# Antibody Fv variants against a bacterial DUF2750 protein

The target is a bacterial DUF2750 domain-containing protein: MSVAGAQAEAFYSELLDGGAVFTVRDDRGYPAPQNGSGQRAQPFWSKRSRAEHIVDSVPAYGGFDVVEIDGERWRERWLPGLEKDGIHVGLNWSGDDATGYDLPPADVLRNLDARAGSLD

The starting antibody Fv is: VH: QVELVQSGAEVKKPGESLKISCKGSGYTFGANLLGWVRQAPGKGLEWMGEISLNILKAEYSPSFQGQVTISADKSISTAYLQWSSLKASDTAMYYCAREDLDVLTLVYWGQGTLVTVSS VL: DIALTQPASVSGSPGQSITISCTGTSSDVRLLTYVSWYQQHPGKAPKLMIYEVSKRPSGVSNRFSGSKSGNTASLTISGLQAEDEADYYCSSYVVSLGIYVFGGGTKLTVL

Folding the sequences together gives this model.
């Protein structure tokens, strides 16, 4: 499993355990950079420390504040809003360029539901 | 910071067409939903619909589906509300408003465009 | 159909506290999960005062507070001041329908 794949997989278990996600913003709002195919994705991290590391270590992110979002509210409000705006979910982006996997909000929700059900 | 600037007041006759605009400045990158809200004289607020400037997809309240057209020009960060044939009952103040993704709430509001339709 | 009902008017004297109610017409209490409140002075655009039932945006006085119980949300204004005289609207985003719903509005008069 690649580093990006491992970080994406950890996203679900850490969110289910900690009950929150983290993103970044400044006065302009929430960044959602485009990938090479033109698809926008907003980065989310499943631990505050992951987001803080990116802000501290990746120059493009150095001017942003870390924002905590309750996991239930994220699922009920943010995922539908991102879907309406055609923005994918970035999953625990990491490394010197803050990159990784991203998925449509509907797929993230399906994956999260599948993992929550398996804990039963 | 976000600012929404709307086109000026309009005085029209029934049957005429009209297109009004809402231009964003200081716009939040990553969240591009612009909505339209109607307020008839002495009446309350009614959400009409919205458009994503990212994917240029409009959605409408059932009450306004087929009554108006919402469109946008992404290159100038501008949304439009237009009628093909105005009625006297279209007389109202029209606000554009911007959603914030974290709450699905109309956070930023334009100054309003007064549309008067009379014979 | 889905609607939010508000009293047409309320009044109070300077220094008093007043409460404006917002009741869903559906028995589905999820309509009120994330309620917002707007203040509108005559001739002005609405201003967001409360979101997510009880949170205040930056720059909104702590005299404004929100709560809910069952199928009714409430906006409370403490220490009433003359400039609080305005129209107040509750609103909710209905995720299943992808629409915003506004209450009919409440005119607050400060005596």
């Amino acid at each position: 499993m690649s580093v990006a794949g491992a970080q994406a997989e950890a996203f679900y278990s850490e969110l289910l355990d900690g009950g929150a996600v983290f993103t970044v913003r400044d006065d302009r709002g929430y960044p959602a950079p485009q990938n090479g195919s033109g698809q926008r994705a907003q980065p989310f991290w499943s631990k505050r420390s992951r987001a803080e590391h990116i802000v501290d270590s990746v120059p493009a992110y150095g001017g942003f504040d870390v924002v905590e979002i309750d996991g239930e509210r994220w699922r009920e409000r943010w995922l539908p809003g991102l879907e309406k705006d055609g923005i994918h979910v970035g999953l625990n982006w990491s490394g010197d360029d803050a990159t990784g996997y991203d998925l449509p909000p509907a797929d993230v929700l399906r994956n999260l539901d599948a993992r929550a059900g398996s804990l039963d | 910071q976000v600012e929404l600037v709307q086109s000026g007041a309009e005085v029209k006759k029934p049957g005429e067409s009209l297109k009004i605009s809402c231009k964003g400045s200081g716009y939040t990158f990553g969240a591009n939903l612009l909505g339209w809200v109607r307020q008839a004289p002495g009446k309350g607020l009614e959400w009409m619909g919205e458009i994503s400037l990212n994917i240029l997809k409009a959605e409408y309240s059932p009450s306004f589906q087929g009554q108006v057209t919402i469109s946008a020009d992404k290159s100038i960060s501008t949304a439009y509300l237009q009628w093909s044939s105005l009625k006297a009952s279209d007389t109202a103040m029209y606000y554009c408003a911007r959603e914030d993704l974290d709450v699905l709430t109309l956070v930023y509001w334009g100054q309003g465009t007064l549309v008067t339709v009379s014979s | 159909d889905i609607a939010l009902t508000q009293p047409a008017s309320v009044s109070g004297s300077p220094g008093q506290s007043i409460t404006i109610s917002c009741t869903g017409t559906s028995s589905d209490v999820r309509l009120l999960t994330y309620v917002s409140w707007y203040q509108q002075h005559p001739g002005k655009a609405p201003k967001l005062m409360i979101y997510e039932v009880s949170k205040r945006p930056s720059g909104v006085s702590n005299r404004f507070s929100g709560s809910k119980s069952g199928n009714t949300a409430s906006l409370t204004i403490s220490g009433l001041q003359a400039e609080d005289e305005a129209d107040y609207y509750c609103s909710s985003y209905v995720v299943s329908l992808g629409i915003y719903v506004f209450g009919g509005g409440t005119k607050l008069t400060v005596l």

Binder residues carry a VH or VL label, and unlabelled residues belong to the target. Numbering runs sequentially along each chain and follows no antibody scheme.

The site centres on a helical stretch from E72 to D85, where charged side chains surround a nonpolar patch of W78, G81 and L82. Beside it lie R25, on a strand, and a loop running from R28 to P31. All structures and outcomes here are computed predictions that have not been checked by experiment.

## 1. VH F29L and VL R30G

VH F29, in CDR-H1, rests against R28, Y30 and P31, while VL R30, in CDR-L1, has no lasting contact with the target. The double mutant ranks far lower than the starting design, which remains the running best.

The mutant cannot be placed reliably on the target, so its contacts are unknown. Leucine may cover the loop less well than a flat aromatic ring, or glycine may loosen CDR-L1. The two effects cannot be separated.

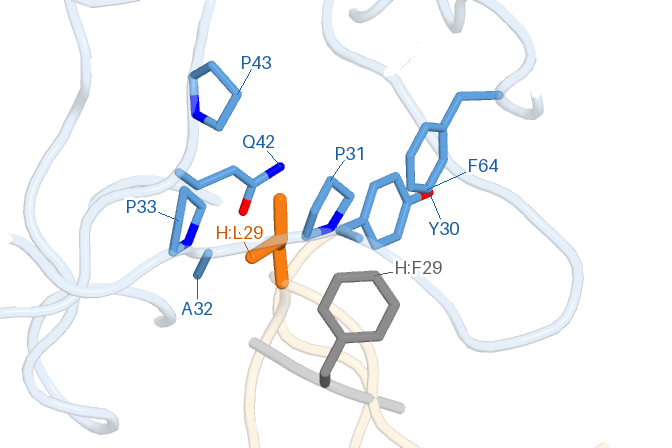
VH F29L is overlaid on the earlier pose near Y30, P31 and F64, with the old side chain in gray, the new one in orange and target residues in blue. Throughout, dashed lines are the polar contacts of just the one model drawn; the text goes by what most predictions agree on, which may be fewer bonds.

## 2. VH A31F and VL T33K

Both original residues are small: VH A31 only grazes D85, and VL T33 just reaches E76. Together the replacements are predicted to boost binding, and both are carried forward.

VH F31 lies against G81 and D85, and VL K33 forms salt bridges with E72 and E76. Glycine leaves an open spot on a helix that a ring can cover, while glutamates a turn apart can share a lysine. Either replacement, or both, could account for the gain.

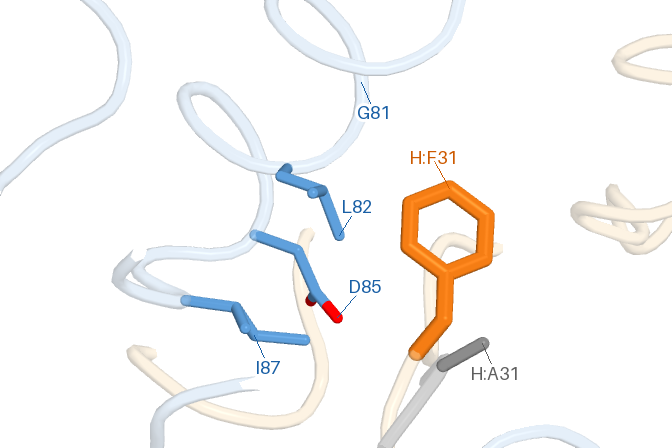
VH A31F is shown with G81, L82, D85 and I87.

## 3. VH L33P

VH L33, in CDR-H1, sits against K84 and D85. With proline there, the mutant ranks lower than the running best, so leucine stays.

Proline touches the same residues, but K84 loses its salt bridge to VH E59 and its hydrogen bond to the VL G98 backbone. Proline restricts the backbone and lacks an amide hydrogen, so it may distort the surface that receives K84.

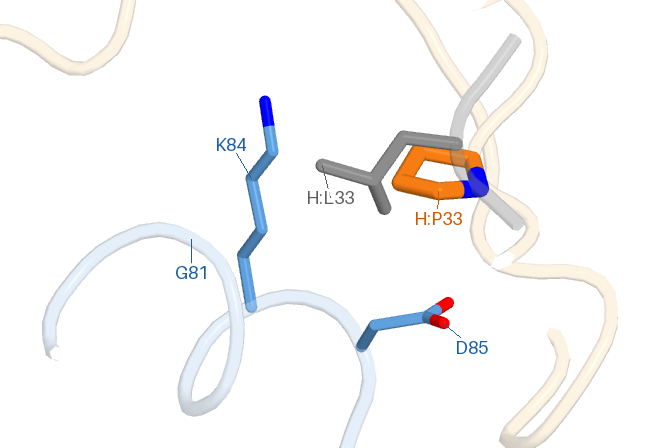
VH L33P is shown beside G81, K84 and D85.

## 4. VH L101E

In the running best, VH L101 of CDR-H3 leans on the rings of Y30 and W78. Glutamate is predicted to diminish binding and is not kept.

VH E101 makes a salt bridge with R25, but VH D102 loses its hydrogen bond to Y30, and VH F29 loses contact with Y30 and P31. A plausible reading is that the new acid competes with VH D102, which already pairs with R25, and unsettles the fit along the loop. A new salt bridge can cost more than it brings.

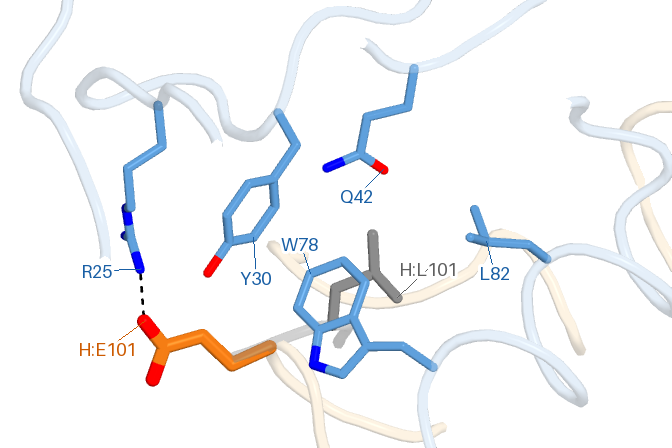
VH L101E is shown among R25, Y30, W78 and L82.

## 5. VH S52V and VH L104D

VH S52, in CDR-H2, hydrogen-bonds to D85. VH L104, in CDR-H3, lies against R77 and W78 and makes a backbone hydrogen bond to R77. This pair ranks far lower, and the running best is unchanged.

No dependable bound arrangement emerges. Valine removes the hydroxyl that serves D85, and aspartate puts a short, charged group where leucine covered tryptophan. Both are reasonable suspects, but neither is tested alone.

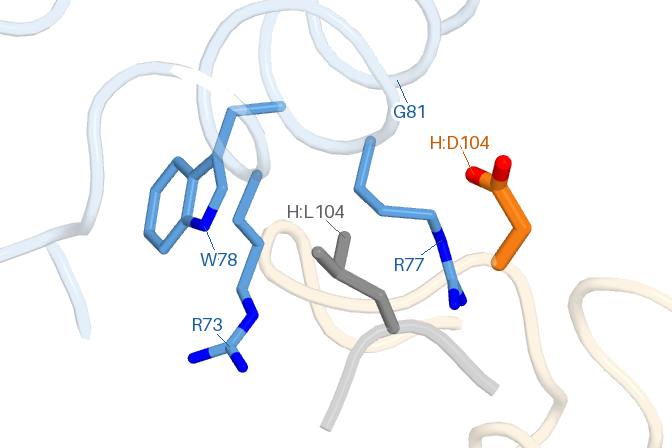
VH L104D is shown with R73, R77, W78 and G81.

## 6. VH E50Q

VH E50, in CDR-H2, forms a salt bridge with K84, and glutamine keeps its shape without the charge. The replacement is predicted to diminish binding sharply, so glutamate stays.

VH Q50 has no persistent target contact. CDR-H1 also sits differently, with VH F29 leaving G29, Y30 and P31 and VH F31 picking up R77 and W78. Since this is a single replacement, it suggests that the charge pairing with K84 helps set the position of the whole Fv.

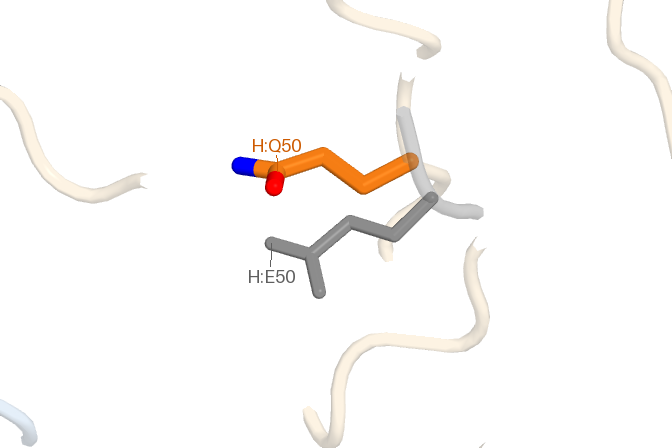
VH E50Q is shown with the earlier binder overlaid on the new pose and no target residue near enough to draw.

## 7. VH L101E and VH D102N

VH L101 contacts Y30 and W78. Its neighbour VH D102 pairs with R25, touches and hydrogen-bonds to Y30, and makes a backbone hydrogen bond to R73. Against the running best, the mutant ranks far lower and is dropped.

Its position on the target is too uncertain to read contacts from. The drop is larger than with VH L101E alone, which suggests that the charge on VH D102 matters and that an acid next door cannot stand in for it. VH D102N is not tested by itself, however.

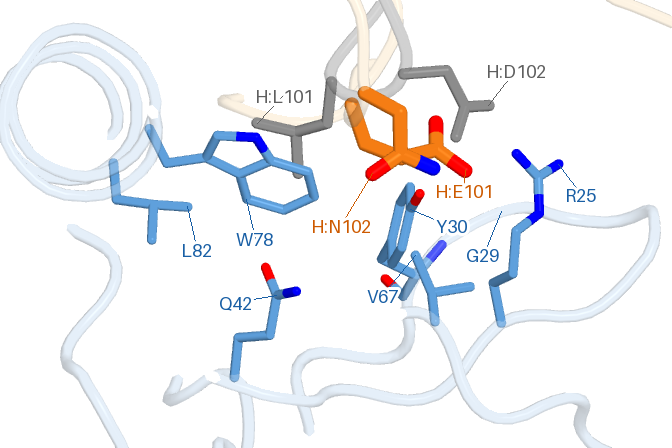
VH L101E and VH D102N are overlaid on the earlier pose near R25, Y30 and W78.

## 8. VH T28E

VH T28, in CDR-H1, rests against the target's R28. The glutamate mutant ranks about level with the running best, and threonine is retained.

VH E28 only brushes the arginine and forms no salt bridge. Both side chains are flexible and may be just as well satisfied by water, so opposite charges placed close together need not pair.

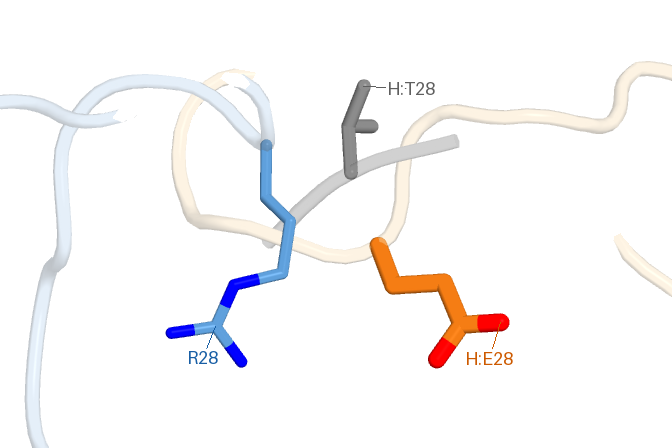
VH T28E is shown next to the target's R28.

## 9. VH F29Y

VH F29 lies along R28, G29, Y30 and P31 and also reaches F64. Tyrosine is predicted to boost binding, and this mutant becomes the running best.

The ring keeps its contacts from R28 to P31, though not with F64, and the residue gains a hydrogen bond to D26. The likely benefit is a polar group added without giving up the aromatic surface that suits this loop. That fits the first mutant too, although leucine there came with another replacement.

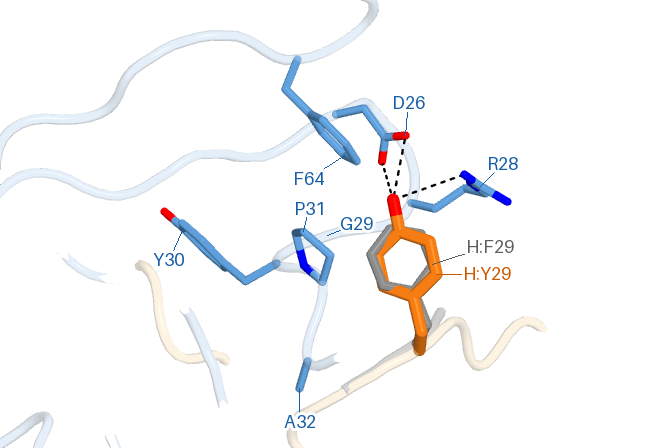
VH F29Y is shown with D26, R28, G29, Y30 and P31.

## 10. VH T105E

VH T105, in CDR-H3, makes only glancing contact with R77. With glutamate the design ranks higher, and the replacement joins the running best.

VH E105 forms a salt bridge with R77. Elsewhere, VH Y29 gains a backbone hydrogen bond with Y30, VH F31 reaches W78 and L82, and VL K55 no longer sits near the like-charged R73, although VH L104 loses W78. Extra negative charge probably suits this arginine-bearing face of the helix, but the gain need not come from the bridge itself.

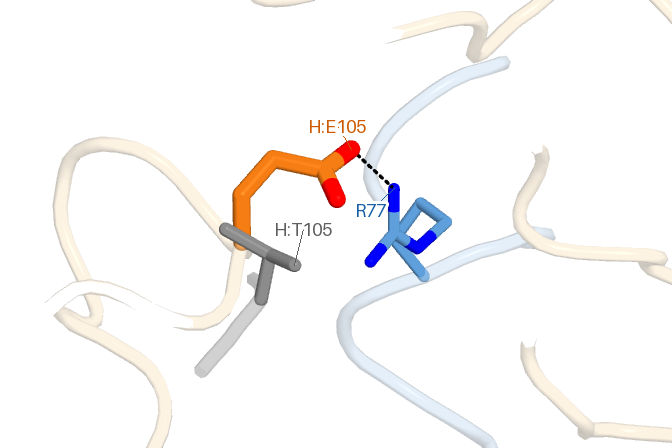
VH T105E is shown with R77.

## 11. VH L101Q

In the running best, VH L101 now touches only Y30. Glutamine leaves predicted binding essentially unchanged and is not adopted.

VH Q101 still meets Y30. VH L104 regains W78, while VH Y29 loses backbone hydrogen bonds to the loop, so the shifts may offset each other. The contrast with glutamate points to charge, more than polarity, as the earlier problem, although the surrounding sequence now differs.

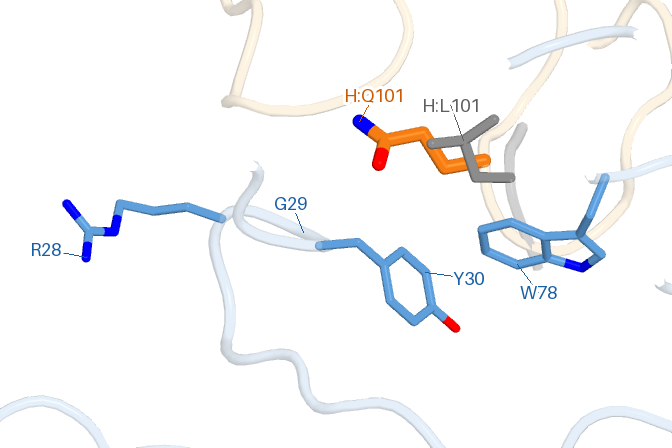
VH L101Q is shown near R28, G29, Y30 and W78.

## 12. VH L101V

Here the same leucine, lying against Y30, gives way to a shorter, branched side chain. The mutant ranks about the same as the running best, which keeps leucine.

Valine preserves the Y30 contact, and the surrounding shifts match those seen with glutamine. The position appears to accept uncharged side chains of quite different shapes.

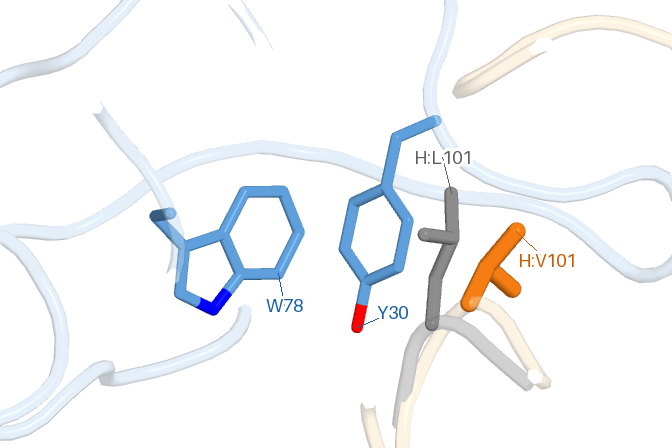
VH L101V is shown with Y30 and W78.

## 13. VH E99V

VH E99, near the base of CDR-H3, forms a salt bridge with R77. Valine makes no clear difference to predicted binding, so the running best stands.

VH V99 makes no sustained contact with the target, and VH L104 again reaches W78. The lost bridge may be dispensable because VH E105 also supplies negative charge near R77.

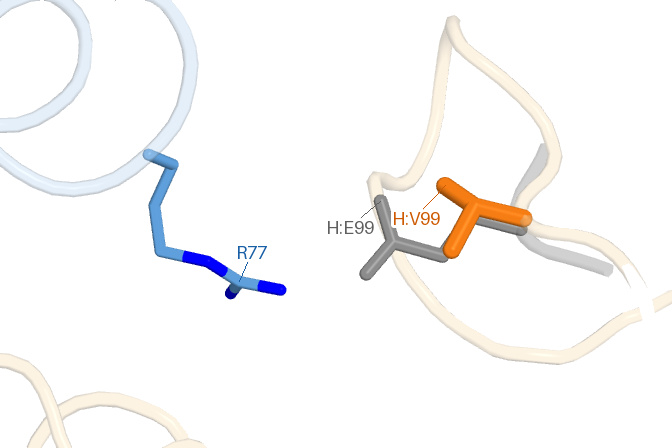
VH E99V is shown with R77.

## 14. VH E105D

VH E105 also pairs with R77, and aspartate carries the same charge on a chain one carbon shorter. The two designs rank about equally, and glutamate stays.

VH D105 has no stable target contact, and VH Y29 loses a hydrogen bond to R28. The contacts do not explain why the ranking holds. One possibility is that negative charge near R77 is enough without a direct bridge.

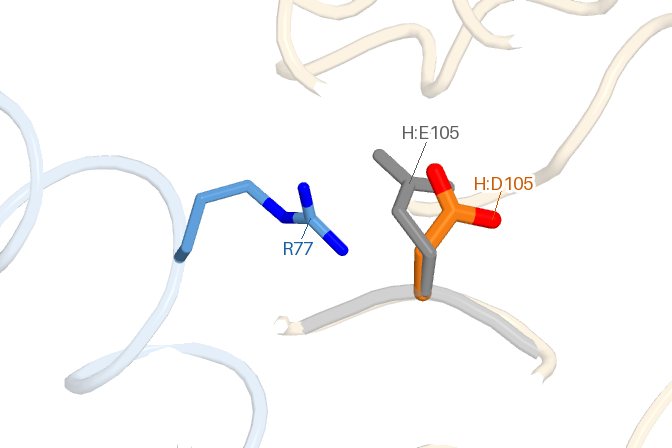
VH E105D is shown with R77.

## The overall best and what the target wants

The overall best is mutant 10, carrying VH F29Y, VH A31F, VH T105E and VL T33K. It ranks far higher than the starting design, and its interface is predicted with confidence.

Its sequence is: VH: QVELVQSGAEVKKPGESLKISCKGSGYTYGFNLLGWVRQAPGKGLEWMGEISLNILKAEYSPSFQGQVTISADKSISTAYLQWSSLKASDTAMYYCAREDLDVLELVYWGQGTLVTVSS VL: DIALTQPASVSGSPGQSITISCTGTSSDVRLLKYVSWYQQHPGKAPKLMIYEVSKRPSGVSNRFSGSKSGNTASLTISGLQAEDEADYYCSSYVVSLGIYVFGGGTKLTVL

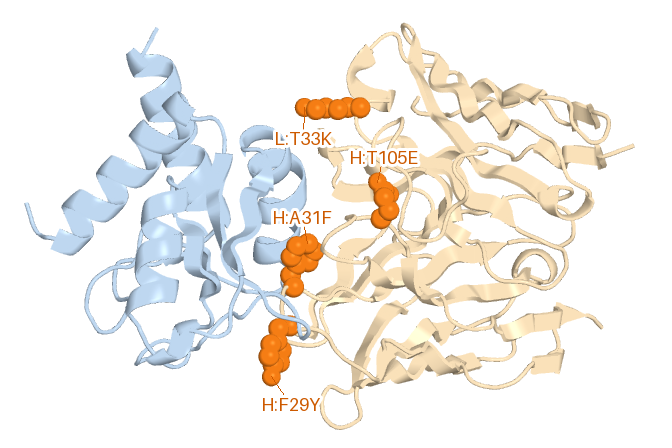
The final complex is shown with the target in pale blue, the binder in pale orange and the side chains that differ from the start as orange spheres.

The predictions favor an aromatic ring at VH 29 along the R28 to P31 loop, with tyrosine ahead of phenylalanine. On the helix, they favor phenylalanine at VH 31 over W78, G81 and L82, together with lysine at VL 33 facing E72 and E76. Those two are supported only as a pair.

The target's basic residues call for well-placed acids. The clearest case is VH E50 opposite K84, followed by VH D102 opposite R25. Near R77 the requirement is looser: either acid serves at VH 105, and with glutamate there, VH 99 can do without its charge. VH S52 at D85 and VH L104 against the helix are worth keeping, though that evidence also comes from a double mutant.

There is room to vary VH 28, which accepts threonine or glutamate, and VH 101, which accepts leucine, glutamine or valine. The predictions argue against neutralizing VH E50, putting proline at VH 33, or placing glutamate at VH 101 beside VH D102.